Biochemist: Which surface does this nanobody cover on its target, the cobalamin biosynthesis protein CbiX from Sulfurimonas?

The target sequence is: MNGYILLSHGSKVKASNDATREVLEKLRVNIENIELAFLELAEPDFEDAVKKLKTAGVSSVTVLPLFLAPGKHVREDVPHLASTCSKKYDIKIEVLDHIGANSAYAKMIEDILLSR

The starting nanobody is: QGQLVESGGGLVQPGGSLRLSCADAGSNSGFLYMGWYRQAPGKERELVARIYKSGITIYADFVKGRFTISRDNAKSTLYLQMNSLKPEDTAMYYCAKVEKIGDDDFKEYWGQGTRVTVSA

Predicted complex (target, then binder):
């Protein structure tokens, strides 16, 4: 059974984190075993999300980093954090390229602009 | 409450070692993460290492295995073991903690810093 983690940077501005939580709730309509995690300044953190999915019986996790242009530290440390949690909880974790590098990103922007 | 006091900085030759300490005198175990940051003259503050409440650690790329972050929970003290020091490690080093203070509410605490100078 596969699960999913949306990985946000996190913000001390509560409204920013809440906006990301609203995206999670929209996705939960059609996607089971999906969680949101924050790297900084908010809960749940990445490990909390992995634990929750493991408890739900998930055996593999796909992580989508919600970063448009992540710095070097974030690009390099996210796979390491995922590897550590994978070993600790005996769960397969795959980290996708961040959303800003996804081939669908430019198409999404185009669709938004041209539909108005 | 939640005061952080760094110590252990000083003058050291290239290749030398220092151990920084950060005493967290006012708080127990409510933190999300703690970390070490540094700021060299004329540069922006940058992350050196972070430790999460679970004990998972991350390091800045420039550390390259030379530094080790750890926390002694019994003493409420964060450490940074710094080996193979280079002149470019010369900076003011700061301890920081992020702590939960309410439902969905978090606060950052920073120390005053401790100076590390690496020169021949």
């Amino acid at each position: 059974m596969n699960g999913y983690i949306l990985l946000s940077h996190g913000s001390k501005v509560k409204a920013s984190n809440d906006a990301t939580r609203e995206v999670l709730e929209k996705l939960r309509v059609n996607i089971e075993n999906i969680e949101l995690a924050f790297l900084e300044l908010a809960e749940p953190d990445f490990e909390d999300a992995v634990k929750k999915l493991k408890t739900a019986g998930v055996s593999s996790v796909t992580v989508l980093p919600l970063f448009l242009a992540p710095g070097k530290h974030v690009r390099e440390d996210v796979p390491h954090l995922a590897s550590t949690c994978s070993k600790k909880y005996d769960i397969k974790i795959e980290v996708l390229d961040h959303i800003g590098a996804n081939s669908a990103y430019a198409k999404m922007i185009e669709d938004i602009l041209l539909s108005r | 409450q939640g005061q952080l006091v760094e110590s252990g900085g000083g003058l050291v030759q290239p290749g030398g070692s220092l151990r920084l300490s950060c005493a967290d005198a006012g708080s127990n175990s409510g933190f999300l993460y703690m970390g070490w940051y540094r700021q060299a003259p004329g540069k922006e503050r940058e992350l050196v290492a972070r430790i999460y409440k679970s004990g998972i650690t991350i390091y800045a790329d420039f550390v390259k295995g030379r530094f080790t972050i750890s926390r002694d929970n019994a003493k409420s003290t964060l450490y940074l073991q710094m080996n193979s020091l280079k002149p470019e490690d010369t900076a003011m080093y700061y301890c920081a903690k992020v702590e939960k203070i309410g439902d969905d509410d978090f606060k950052e605490y920073w120390g005053q810093g401790t100076r590390v100078t690496v020169s021949a």

Structural biologist: It covers a largely acidic patch around the target loop from Leu39 to Asp45, along with neighbouring helices. Numbering runs sequentially along each chain, without an antibody scheme. All structures and binding outcomes here are computed, not measured.

Biochemist: Would ordering the nanobody with valine in place of Phe106 give me a better binder?

Structural biologist: No, a roughly equivalent one is predicted. In CDR3, phenylalanine touches target Leu41, Ala42 and Glu43, while valine reaches only Leu41, so the extra contacts seem dispensable. The start remains our reference, the best design so far, on which each mutant is built.

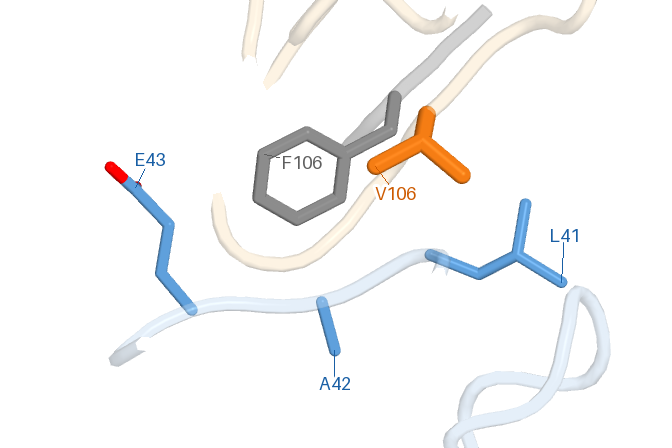
Valine (orange) in place of binder Phe106 (gray), with target Leu41, Ala42 and Glu43 in blue. Throughout, dashed lines are the polar contacts of just the one model drawn; the description keeps to bonds found in a majority of the models.

Biochemist: In what direction, if any, would isoleucine in place of Tyr33 move binding?

Structural biologist: Sharply downward, by prediction. This CDR1 tyrosine lies against target Glu40 and hydrogen-bonds to the backbone of Leu41. The mutant cannot be placed reliably, plausibly because isoleucine has neither the ring nor the hydroxyl.

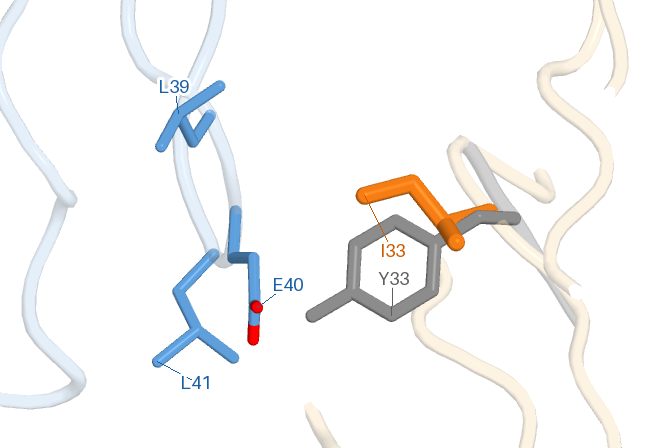
Isoleucine in place of binder Tyr33, with target Leu39, Glu40 and Leu41.

Biochemist: How does asparagine in place of Lys53 alter recognition of the target?

Structural biologist: Predicted recognition worsens greatly. The CDR2 lysine forms salt bridges with target Glu43 and Asp48, which a short, neutral asparagine cannot do. That is the likely cost, though the mutant's position is uncertain.

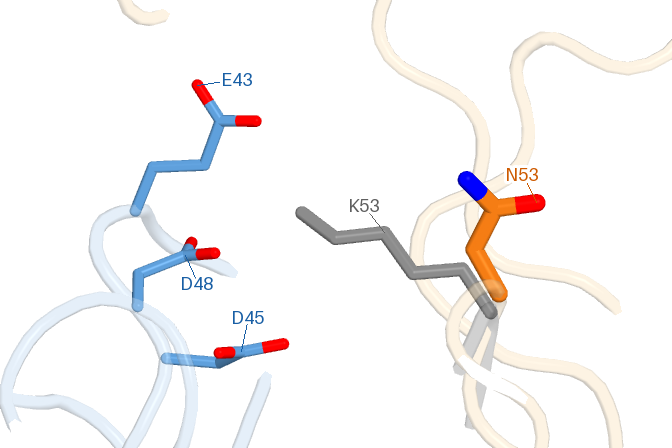
Asparagine in place of binder Lys53, with target Glu43, Asp45 and Asp48.

Biochemist: Is binding worse or better with glutamine in place of Ile56?

Structural biologist: Worse, as modelled. This CDR2 isoleucine rests against target Glu47 and Thr84. No dependable arrangement emerges with glutamine, so I can only infer that the spot prefers a nonpolar side chain.

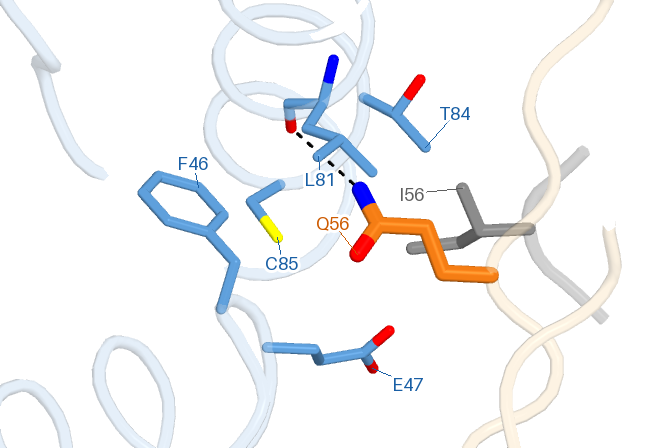
Glutamine in place of binder Ile56, with target Glu47, Leu81, Thr84 and Cys85.

Biochemist: Would isoleucine in place of Phe31 give me a better binder than I have now?

Structural biologist: Yes, a better one is predicted, and it becomes the reference. Neither residue at this CDR1 position keeps a consistent contact with the target, so the contacts don't explain the gain.

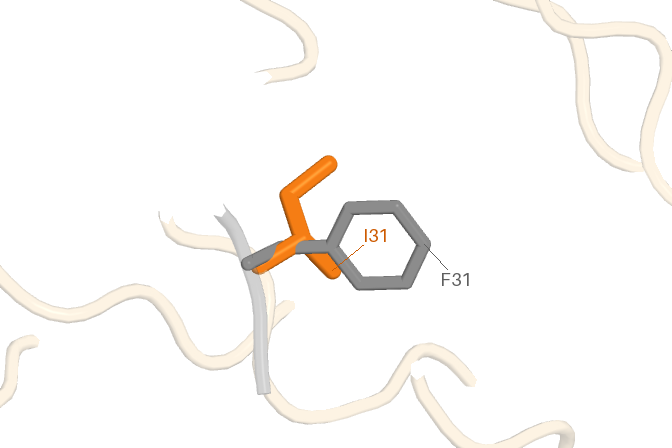
Isoleucine in place of binder Phe31, with no target residue near enough to draw.

Biochemist: Which way, if any, would arginine in place of Lys100 move binding?

Structural biologist: Downward, in the prediction. Both residues form a salt bridge from CDR3 to target Glu43. Binder Ile56 loses a contact it makes with target Lys88 in the reference, but that need not be the cause. Keeping the charge is evidently not enough.

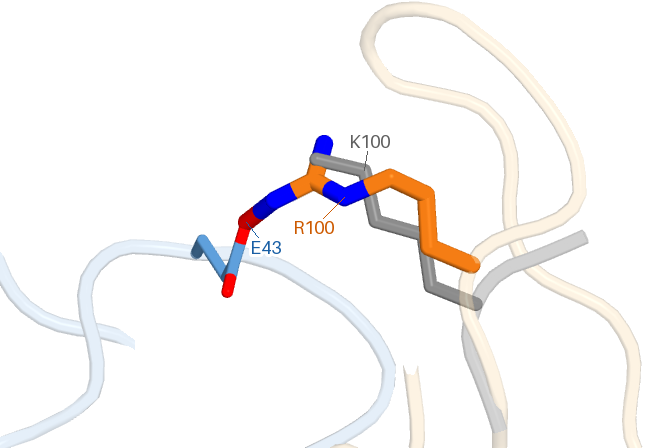
Arginine in place of binder Lys100, with target Glu43.

Biochemist: With Ile31 present, how does valine in place of Phe106 alter recognition?

Structural biologist: Computed recognition improves, so the reference now carries Ile31 and Val106. Valine again keeps target Leu41 and gives up Ala42 and Glu43, and binder Ile56 leaves target Lys88. Those losses don't explain the improvement, but a substitution that is neutral in one background can help in another.

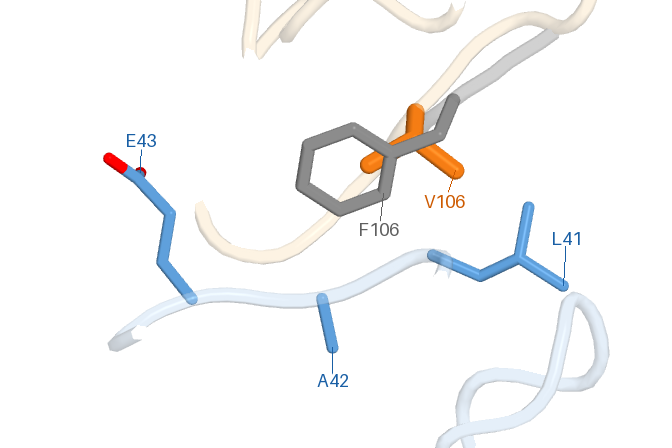
Valine in place of binder Phe106, with target Leu41, Ala42 and Glu43.

Biochemist: Is binding worse or better with arginine in place of Leu32?

Structural biologist: Far worse, by prediction. The CDR1 leucine leans on target Glu43, and the mutant finds no convincing fit. Nearby acids apparently cannot make up for putting a long, charged side chain here.

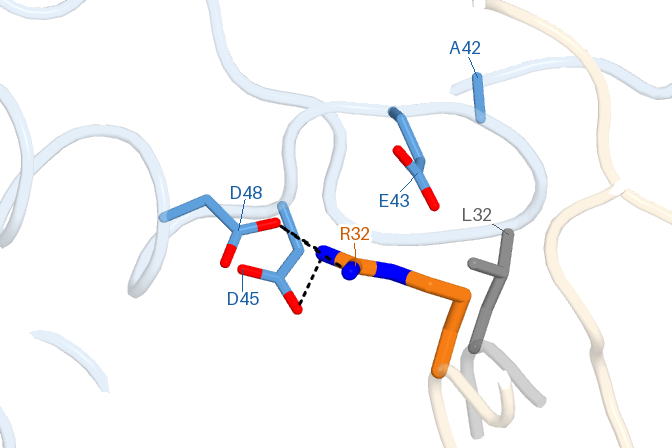
Arginine in place of binder Leu32, with target Ala42, Glu43, Asp45 and Asp48.

Biochemist: Would ordering phenylalanine in place of Leu32 get me a better binder?

Structural biologist: No, a much worse one is expected. Where leucine meets target Glu43, phenylalanine yields no trustworthy complex. Both are hydrophobic, so size or shape probably matters too.

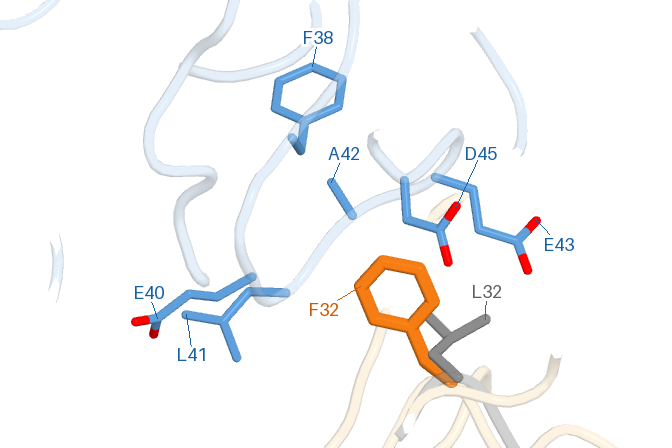
Phenylalanine in place of binder Leu32, with target Leu41, Ala42 and Glu43.

Biochemist: In what direction, if any, would glycine in place of Ser54 shift binding?

Structural biologist: Upward, as computed, and Gly54 joins the reference. The CDR2 serine hydrogen-bonds to target Glu47, whereas glycine bonds through its backbone to target Lys88. Binder Lys53 also gains a salt bridge with target Asp45. Glycine's flexibility may let the loop settle more favorably.

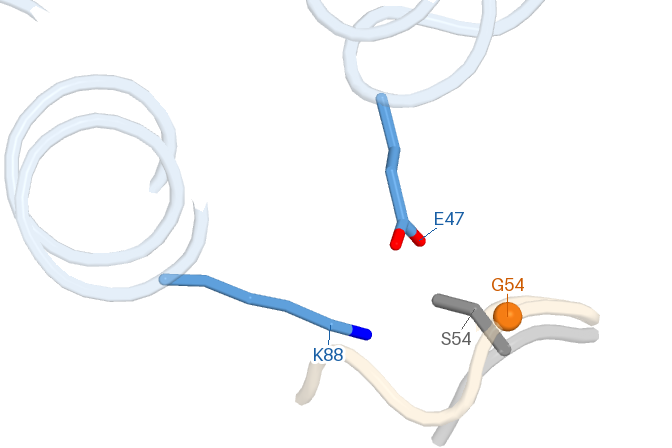
Glycine in place of binder Ser54, with target Glu47 and Lys88.

Biochemist: What does phenylalanine in place of Arg50 do to recognition?

Structural biologist: Modelled recognition becomes far poorer. This CDR2 arginine lies along target Glu40 and pairs with its charge. The mutant's placement is unresolved, but phenylalanine would presumably leave that carboxylate without its partner.

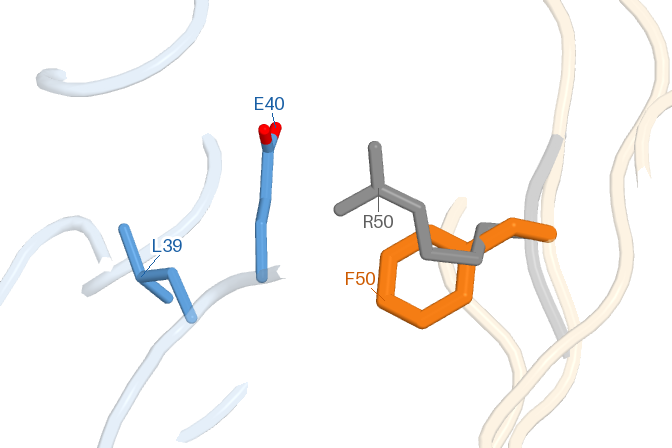
Phenylalanine in place of binder Arg50, laid onto the reference's pose, with target Leu39 and Glu40.

Biochemist: Is binding worse or better with tryptophan in place of Glu108?

Structural biologist: The prediction is worse. Tryptophan keeps this CDR3 position's contact with target Leu41 but forfeits the salt bridge to Lys12. Binder Leu32 also loses target Ala42, and binder Val98 loses target Leu41, suggesting that the bulky ring disturbs nearby packing.

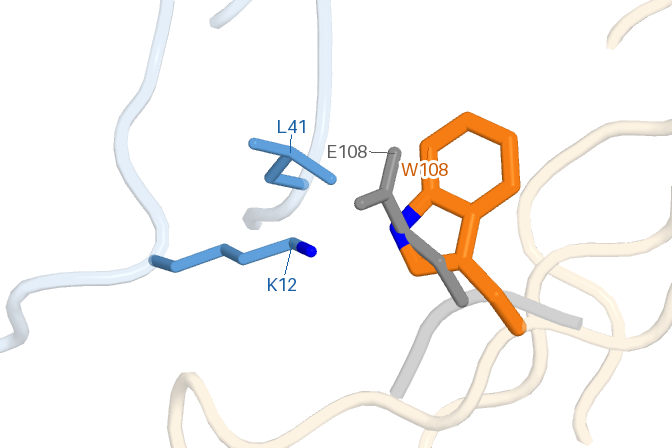
Tryptophan in place of binder Glu108, with target Lys12 and Leu41.

Biochemist: Would I get a better binder with aspartate in place of Ile56?

Structural biologist: No, a worse one is predicted. Isoleucine now nestles against target Glu47, Thr84 and Cys85. Aspartate loses that packing and brings a negative charge near Glu47. Together with glutamine's result, this points to a need for nonpolar contact.

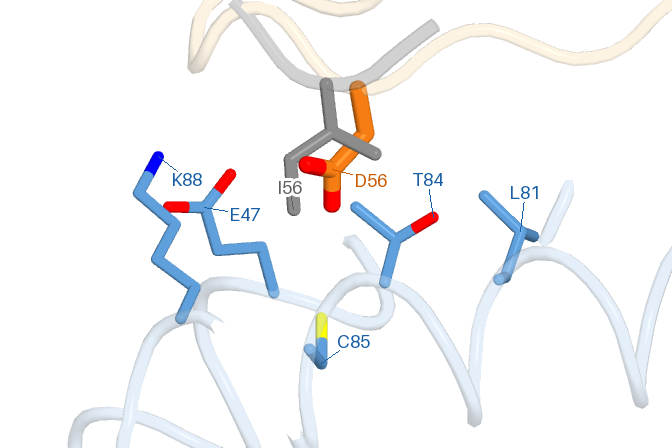
Aspartate in place of binder Ile56, with target Glu47, Thr84 and Cys85.

Biochemist: Where, if anywhere, would proline in place of Tyr33 take binding?

Structural biologist: Steeply downward, as modelled. Tyrosine's contacts with target Glu40 and the Leu41 backbone give way to an ill-defined complex. Proline probably cannot reach either, and may distort the binder's own backbone.

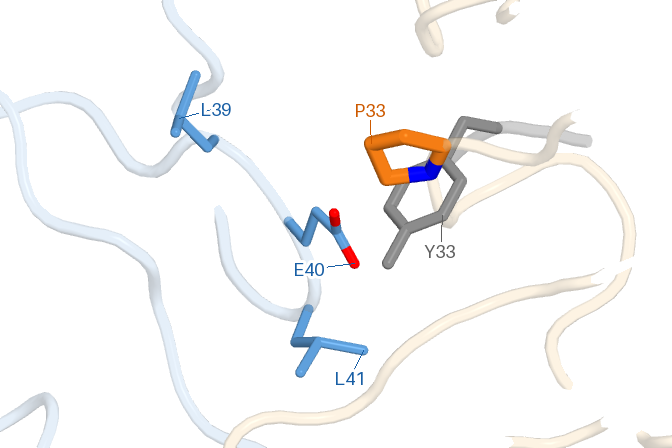
Proline in place of binder Tyr33, with target Leu39, Glu40 and Leu41.

Biochemist: How does glutamate in place of Val106 change recognition?

Structural biologist: Predicted recognition worsens greatly. Valine sits against target Leu41, as phenylalanine does, while glutamate gives no reliable binding mode. A carboxylate likely suits neither that hydrophobic contact nor the target's nearby Glu40 and Glu43.

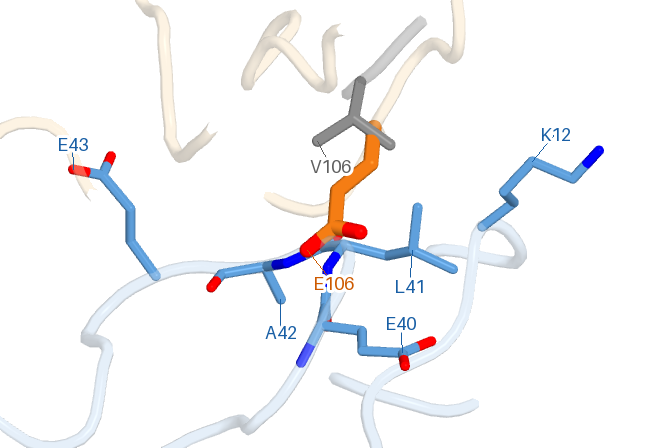
Glutamate in place of binder Val106, laid onto the reference's pose, with target Glu40, Leu41 and Glu43.

Biochemist: Is binding worse or better with arginine in place of Tyr33?

Structural biologist: Much worse, in the prediction. Arginine makes a salt bridge with target Glu40, but tyrosine's packing there and its bond to the Leu41 backbone are gone. Binder Arg50 gains a bridge to target Asp77 while losing its packing against Glu40. Binder Tyr52 loses its hydrogen bond to the target's Leu39 backbone, and binder Lys53 its bridge to target Asp45. New charge pairs seem a poor exchange for tyrosine's fit.

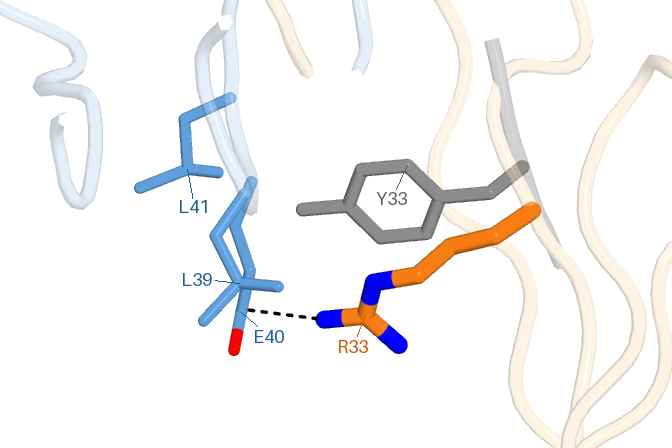
Arginine in place of binder Tyr33, with target Leu39, Glu40 and Leu41.

Biochemist: Would ordering tyrosine in place of Leu32 give me a better binder?

Structural biologist: No, a far worse one is expected. Leucine fits against target Ala42 and Glu43, and the mutant has no clear placement. Arginine, phenylalanine and tyrosine are all larger than leucine, which suggests that space is tight.

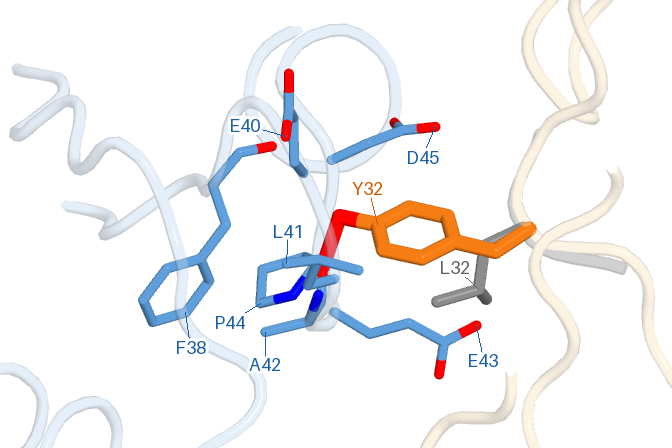
Tyrosine in place of binder Leu32, with target Ala42, Glu43, Pro44 and Asp45.

Biochemist: In what direction, if any, would arginine in place of Tyr52 move binding?

Structural biologist: Downward, as computed. Arginine preserves this CDR2 position's hydrogen bond to the target's Leu39 backbone and its contact with Leu81, but not the packing against Asp45. Binder Lys53, Asp61 and Asp104 also lose contacts with target Asp45, Glu76 and Lys14, respectively. The ring may help seat the wider interface.

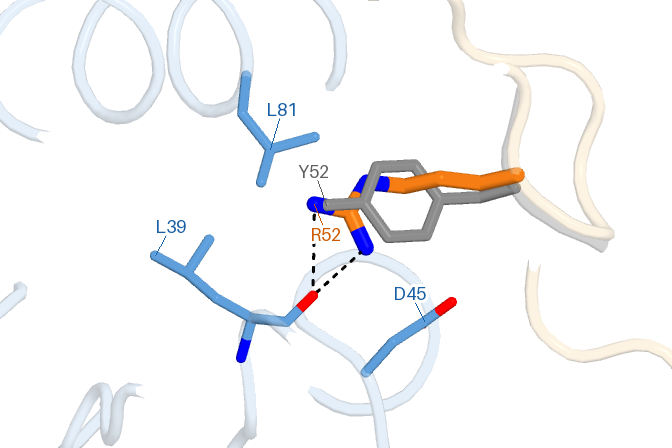
Arginine in place of binder Tyr52, with target Leu39, Asp45 and Leu81.

Biochemist: Which design ranks highest overall?

Structural biologist: The one carrying Ile31, Gly54 and Val106. It is predicted to bind far better than the start, with moderate confidence in the modelled interface.

Its sequence is: QGQLVESGGGLVQPGGSLRLSCADAGSNSGILYMGWYRQAPGKERELVARIYKGGITIYADFVKGRFTISRDNAKSTLYLQMNSLKPEDTAMYYCAKVEKIGDDDVKEYWGQGTRVTVSA

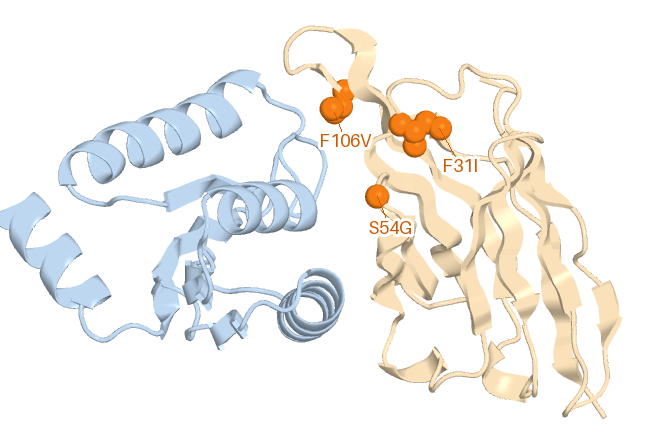
The whole complex, with the target pale blue, the binder pale orange, and binder Ile31, Gly54 and Val106 as orange spheres.

Biochemist: What does this target want from a binder?

Structural biologist: The predictions favor well-placed positive charges: binder Arg50 against target Glu40, Lys53 among target Glu43, Asp45 and Asp48, and lysine rather than arginine at 100. They favor tyrosines at binder 33 and 52, bonding to the target loop's backbone, and glutamate at 108, facing target Lys12.

They also favor modest nonpolar side chains on the binder, namely Leu32, Ile56 and, with Ile31 present, Val106. Glycine is preferred to serine at 54, and Ile31 helps for reasons the contacts don't reveal.

They argue against extra bulk at binder 32 or 108, polar residues at 56, an acid at 106 and removing the charge at 50 or 53. Even on this acidic surface, arginine at 32, 33 or 52 lowers predicted binding, so positive charge appears to help only where the side chain also fits.